# Mutational Analysis of a Nanobody Designed Against a DUF1059 Protein

The target is a DUF1059 domain-containing protein from Chloroflexota.

Target sequence: MVRFVRCNALLSLALDASGKGCRYVAKGDSDDDVLKDMSSHLESVHGVDPSGQKETILASTKTHGS

Starting nanobody, numbered sequentially along the chain: QVQLVETGGGSVQAGDSLTLSCAASERISSPALEGWYRQVPGKEREPVAALGIYNGKTNYADSVEGRFTISRDNAKNTMYLRMSSLKPEDTAVYYCAADALGGHHGVEHYWGQGTQVTVSS

Predicted starting complex, target first:
Amino acid sequence: MVRFVRCNALLSLALDASGKGCRYVAKGDSDDDVLKDMSSHLESVHGVDPSGQKETILASTKTHGS
Amino acid sequence: QVQLVETGGGSVQAGDSLTLSCAASERISSPALEGWYRQVPGKEREPVAALGIYNGKTNYADSVEGRFTISRDNAKNTMYLRMSSLKPEDTAVYYCAADALGGHHGVEHYWGQGTQVTVSS
Repeated sequence: MVRFVRCNALLSLALDASGKGCRYVAKGDSDDDVLKDMSSHLESVHGVDPSGQKETILASTKTHGS
Repeated sequence: QVQLVETGGGSVQAGDSLTLSCAASERISSPALEGWYRQVPGKEREPVAALGIYNGKTNYADSVEGRFTISRDNAKNTMYLRMSSLKPEDTAVYYCAADALGGHHGVEHYWGQGTQVTVSS
């Protein structure tokens, strides 16, 4: 069962390094994997503090194939 | 009840510069990303510039890279978009916006009323 969250579900303003709307998707077999993936992306690509955002990220996380 | 208000829009000629301002009615709780969209009537709005609050990282749409600069004056709680070398294709309604993450509210998106920028050739 794959869990995922889209960057643009969290950050409507997000632009990637190439100047396009960000389409990054964090995926994993567990919520912890999704959290680690998205937290790294938010900080490195968008300059967003991932601290204290775990519940918000998980609230937007969905199961693939639903 | 945060309200964002854009100012500084107007009509200019190609090659001119214009600076937009965005003031918030009160400080946003847990801000993550601040920036600007633009929208041409009949088309979807597009992100133009974004500023990451944690470390000030900026990202720009490729169509404006090198011509527009986003900045923030924390003392005035005001965000700016400095637009130079304006082109007719920059004509749009410009909206300042903010994304907030955190707390018990989940994701919050704030959006201003928009200011018109018109660039004549």

All structures and changes in binding described here are computed predictions, not measurements.

## 1. G52R and L101I

With G52R and L101I, the nanobody is expected to be a much weaker binder. In CDR3, Ile101 retains leucine's packing partners. In CDR2, Arg52 hydrogen-bonds to the backbone of target Val45 and His46, but nearby binder Tyr54 loses its backbone bond to target Gly47, suggesting that arginine displaces the loop. The starting nanobody remains the parent sequence.

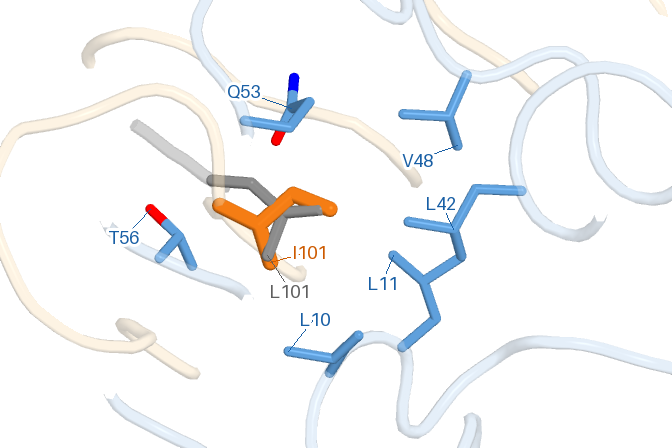
L101I, with the old side chain gray, the new one orange, and target residues including Leu10, Leu11 and Gln53 blue. In every panel, a dashed line is a polar contact in that particular model; the text goes by what most predictions agree on, which may be fewer bonds.

## 2. A50T and H109Q

The modelled interface improves with A50T and H109Q, and both enter the parent sequence. Thr50 in CDR2 rests against target Leu15, which the smaller alanine only grazes. In CDR3, Gln109 replaces histidine's packing on target Ser12 with a hydrogen bond and, alongside binder Trp111, covers target Leu13. Better burial of these leucines may explain the gain.

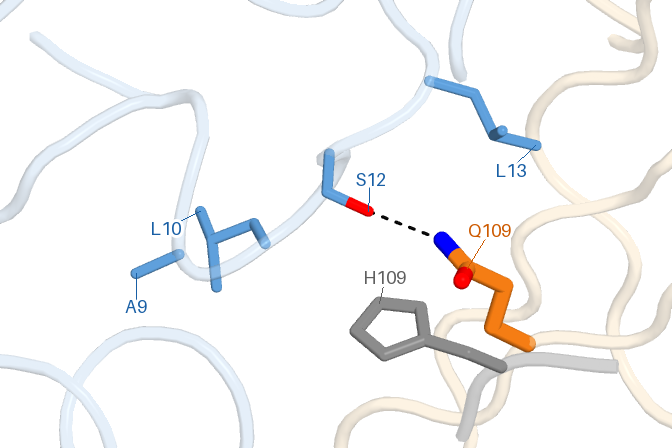
H109Q beside target Ser12 and Leu13.

## 3. L33W and G102Y

L33W and G102Y make the modelled interface deteriorate sharply and are discarded. In CDR1, Trp33 meets target Leu11, Leu13 and Ala14 as leucine does, yet misses Val48 despite its bulk. Binder Tyr102 loses glycine's backbone hydrogen bond to target Thr56 and finds no lasting contact.

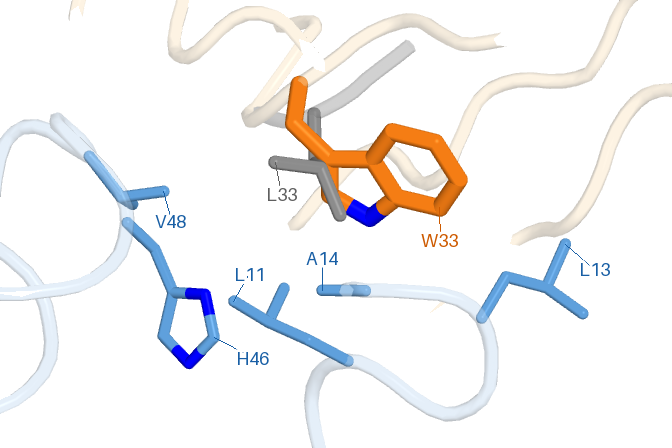
L33W among target Leu11, Leu13, Ala14 and Val48.

## 4. Y54N and D99N

The design carrying Y54N and D99N is expected to be a stronger binder and becomes the parent sequence. Binder Asn54 preserves tyrosine's backbone bond to target Gly47 and its packing on Val48 and Asp49, so the ring appears dispensable. In CDR3, Asn99 keeps aspartate's bonds to the backbone of target Ser12 and Leu13 and adds one to the serine side chain. A neutral amide, both donor and acceptor, may suit this uncharged loop.

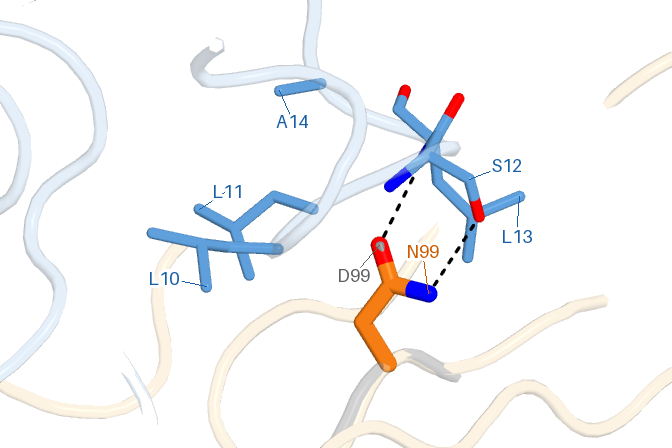
D99N against target Leu11, Ser12 and Leu13.

## 5. N99D and V107P

Combining N99D with V107P is expected to give a far weaker binder, so the parent sequence stands. The restored aspartate loses the bond to the side chain of target Ser12. Binder Pro107 extends valine's packing from target Leu10 to Ala9 and Ser12, but may constrain CDR3 unfavorably. Either mutation could be responsible.

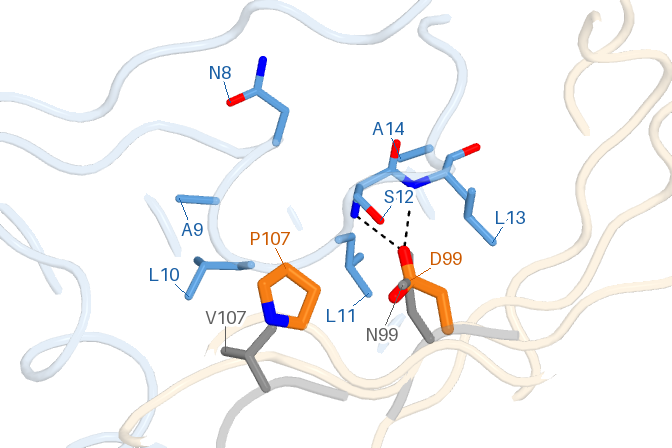
N99D and V107P along target Asn8 to Ala14.

## 6. G52H and I53Q

Under G52H and I53Q, the modelled interface deteriorates greatly, and neither is kept. Binder His52 packs and hydrogen-bonds with target His46, while binder Gln53 lacks even isoleucine's faint contact. Binder Asn54 loses its backbone bond to target Gly47, again suggesting that a side chain at position 52 disturbs CDR2.

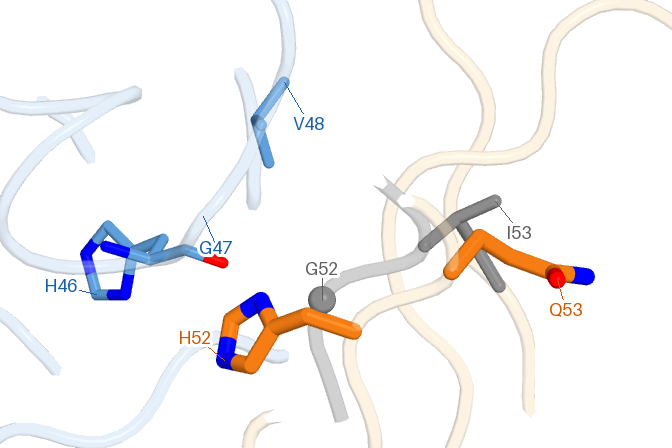
G52H and I53Q near target His46, Gly47 and Val48.

## 7. N55T and L101H

A weaker binder is expected from N55T and L101H, leaving the parent sequence unchanged. In CDR2, Thr55 keeps asparagine's packing on target Gly47 and adds a backbone bond. Binder His101, however, leaves target Leu10 and Leu11 for target Gly52 and Gln53. The lost hydrophobic contact plausibly outweighs the new hydrogen bonds.

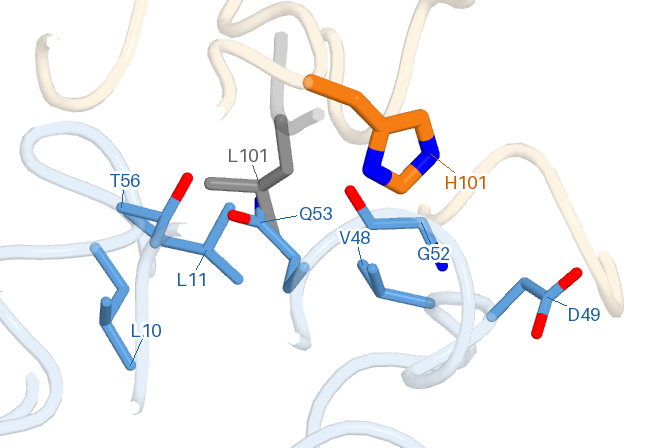
L101H with target Leu10, Leu11, Gly52 and Gln53.

## 8. G52D and K57M

G52D with K57M is expected to be a much weaker binder and is dropped. In the parent sequence, Gly52 lies close to target His46 and Gly47, and Lys57 rests on target Val45 and His46. The variant cannot be placed reliably on the target, so contacts cannot explain the result.

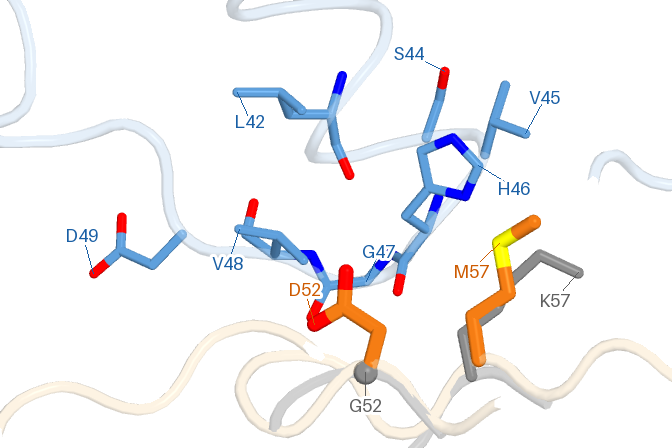
K57M and G52D overlaid on the parent's pose, near target Val45, His46 and Gly47.

## 9. A97S and L101R

The modelled interface deteriorates markedly with A97S and L101R, which are not retained. Binder Ser97 touches target Leu13 as alanine does. Binder Arg101 bonds to the backbone of target Gly52 but gives up target Leu10 and Leu11, probably a poor exchange for nonpolar packing.

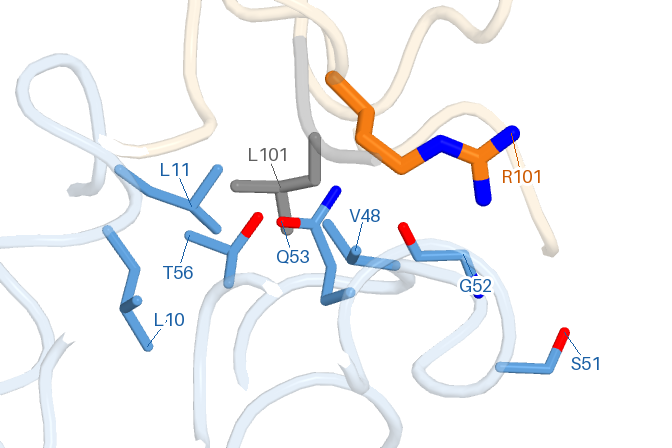
L101R near target Leu10, Leu11 and Gly52.

## 10. A98I and L101Y

A98I and L101Y are expected to yield a far weaker binder, and both are set aside. Binder position 98 only brushes target Leu13 with either side chain. Binder Tyr101 lies against target Val48, Gln53 and Thr56 rather than Leu10 and Leu11, suggesting that its ring does not fit where leucine sits.

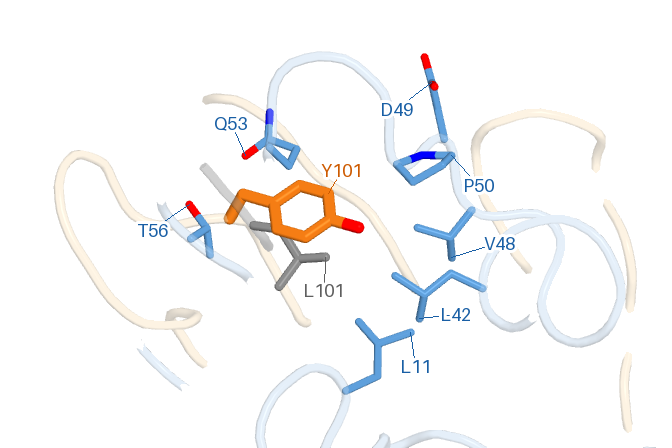
L101Y among target Leu11, Val48, Gln53 and Thr56.

## 11. P31D and N55T

With P31D and N55T, the modelled interface improves, giving a new parent sequence. In CDR1, Asp31 packs and hydrogen-bonds with target Gln53, where proline has no stable contact. Binder Thr55 again adds a backbone bond to target Gly47. The binder backbone also gains bonds from Ser30 to target Asp49 and from Gly103 to target Gln53 and Thr56. This polar network apparently outweighs some lost CDR1 packing, although neither mutation is tested alone.

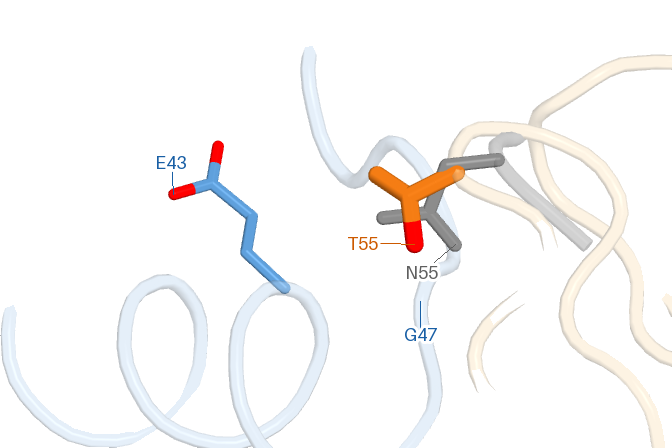
N55T beside target Glu43 and Gly47.

## 12. G52Y and L101S

A much weaker binder is expected from G52Y and L101S, so neither carries forward. In the parent sequence, Gly52 now forms a backbone bond with target His46, and Leu101 contacts target Leu11, Pro50 and Gln53. Crowding by tyrosine and lost packing at serine are both plausible, but no dependable model of the complex emerges.

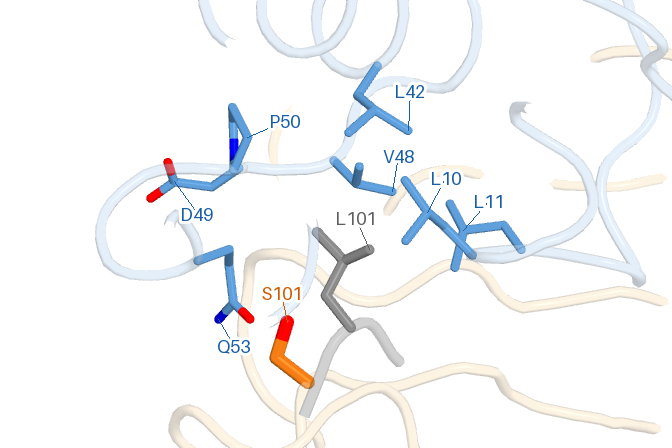
L101S superimposed on the parent's pose, with target Leu11, Pro50 and Gln53.

## 13. G52Y and N54S

Pairing G52Y with N54S makes the modelled interface deteriorate severely, and the parent sequence stays. Binder Tyr52 trades the backbone bond with target His46 for packing on Val48. Binder Ser54 loses asparagine's hold on target Gly47, Val48 and Asp49. CDR2 appears to slip out of its backbone pairing.

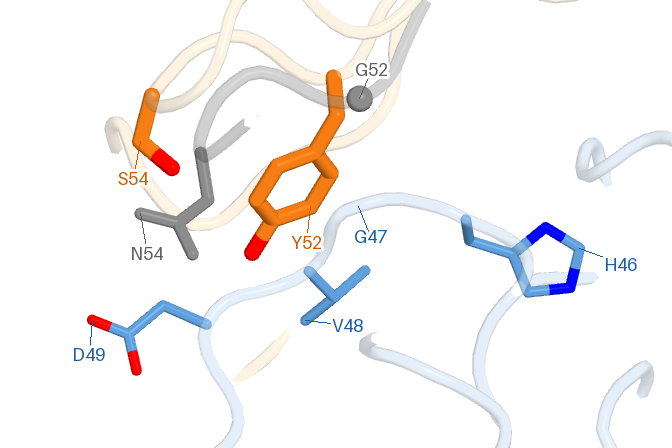
G52Y and N54S along target His46 to Asp49.

## 14. S30R and L33R

The S30R and L33R design is expected to be a far weaker binder and is rejected. Binder Arg30 keeps serine's backbone bond to target Asp49. Binder Arg33 reaches target His46 but loses leucine's contact with target Leu11, and its charge may be costly beside this hydrophobic surface.

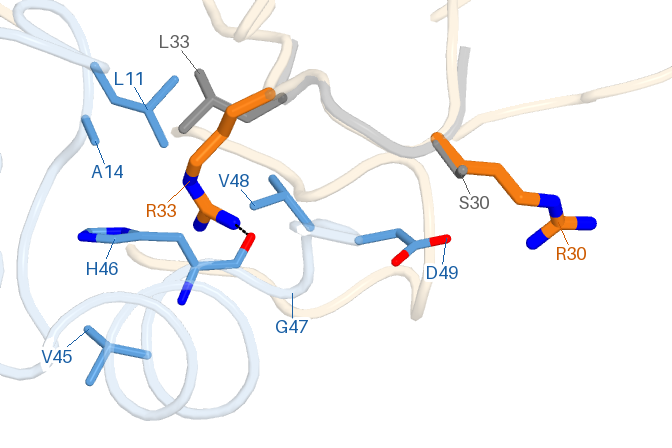
L33R and S30R with target Leu11, Ala14, His46 and Asp49.

## 15. G52V and T55Q

After G52V and T55Q, the modelled interface deteriorates steeply, and neither mutation is adopted. Binder Val52 touches target Val48 but forfeits the bond to His46. Binder Gln55 still bonds to target Gly47, yet the backbone pairing of binder positions 54 and 55 with that residue disappears. Even valine may be too large at position 52.

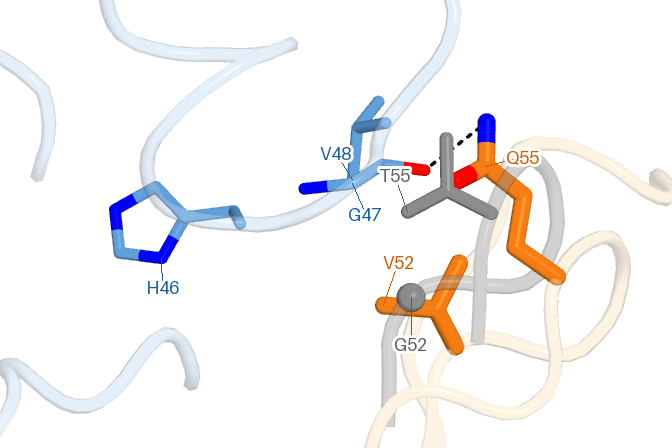
G52V and T55Q beside target His46, Gly47 and Val48.

## 16. A32L and L33M

A32L and L33M are expected to make a much weaker binder and are discarded. Binder Leu32 reaches target Leu11, Val48 and Gln53, where alanine only grazes Val48, while binder Met33 exchanges target Leu11 for His46. Binder Ser30 and Asp31 lose their hydrogen bonds, and Leu101 leaves target Leu11, so the added bulk may displace its neighbors.

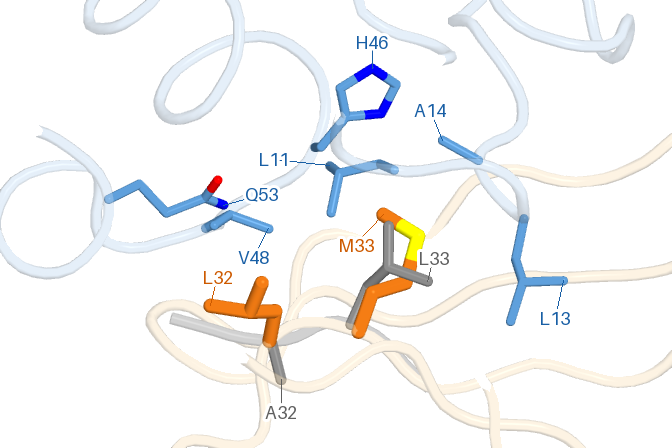
L33M and A32L among target Leu11, His46, Val48 and Gln53.

## 17. A32V and A97E

The modelled interface deteriorates with A32V and A97E, and the parent sequence is retained. Both replace alanines that make little contact: Val32 meets target Val48, and Glu97 bonds to target Ser12 and lies against Leu13. However, binder Tyr37 loses its bond to the backbone of target Leu13, and binder Asn99 its packing there, perhaps because glutamate intrudes.

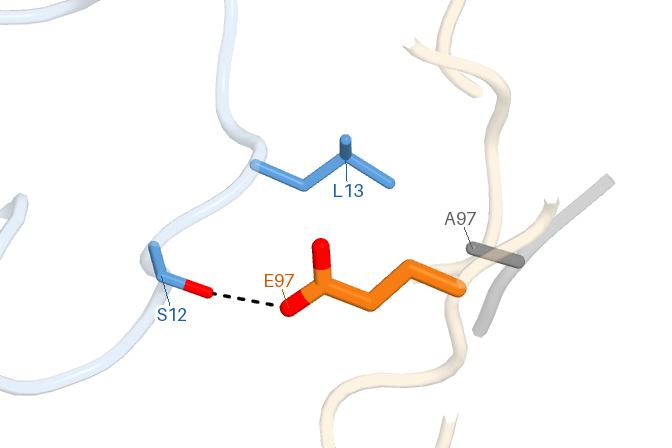
A97E beside target Ser12 and Leu13.

## 18. D31V and A32F

With D31V and A32F, the design is expected to be a far weaker binder and is not kept. Binder Val31 cannot form aspartate's hydrogen bond to target Gln53. Binder Phe32 gains packing on target Val48 and Gln53, but binder Leu33 and Leu101 both leave target Leu11, again suggesting crowding.

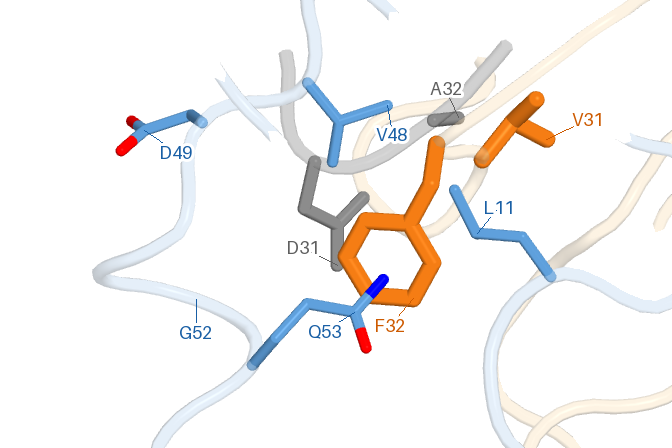
A32F and D31V near target Leu11, Val48 and Gln53.

## The resulting design and the target's preferences

The best sequence is design 11, which carries P31D, A50T, Y54N, N55T, D99N and H109Q and is expected to be a much stronger binder than the starting nanobody.

Final sequence: QVQLVETGGGSVQAGDSLTLSCAASERISSDALEGWYRQVPGKEREPVATLGINTGKTNYADSVEGRFTISRDNAKNTMYLRMSSLKPEDTAVYYCAANALGGHHGVEQYWGQGTQVTVSS

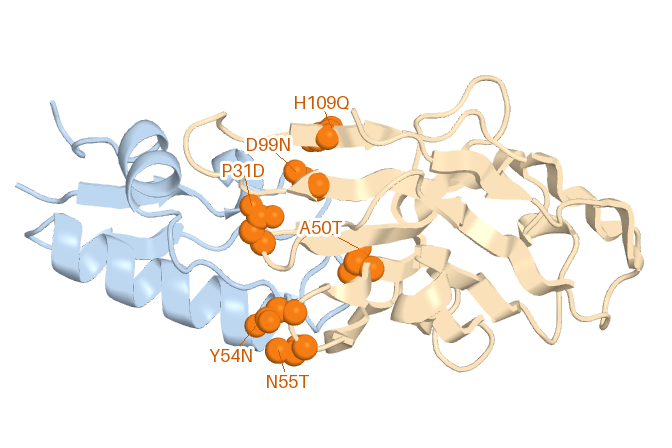
The final complex, with the target pale blue, the binder pale orange and side chains that differ from the start as orange spheres.

The predictions favor a binder that engages two target segments. The leucine-rich stretch from Leu10 to Leu15 takes largely nonpolar cover from binder Leu33, Pro47, Thr50, Leu101, Val107 and Trp111, with hydrogen bonds from neutral Tyr37, Asn59, Asn99 and Gln109. The target stretch from His46 to Thr56 favors close backbone bonding with binder Ser30, Gly52, Asn54, Thr55 and Gly103, together with a short acceptor such as binder Asp31 facing target Gln53.

Because mutations come in pairs, preferences at single positions remain inferences. The predictions most consistently favor keeping binder Gly52 and the leucines at 33 and 101, since every design replacing them fares worse. They also favor small alanines at 32 and 97, and disfavor new contacts gained at the expense of backbone pairing or of packing on target Leu11.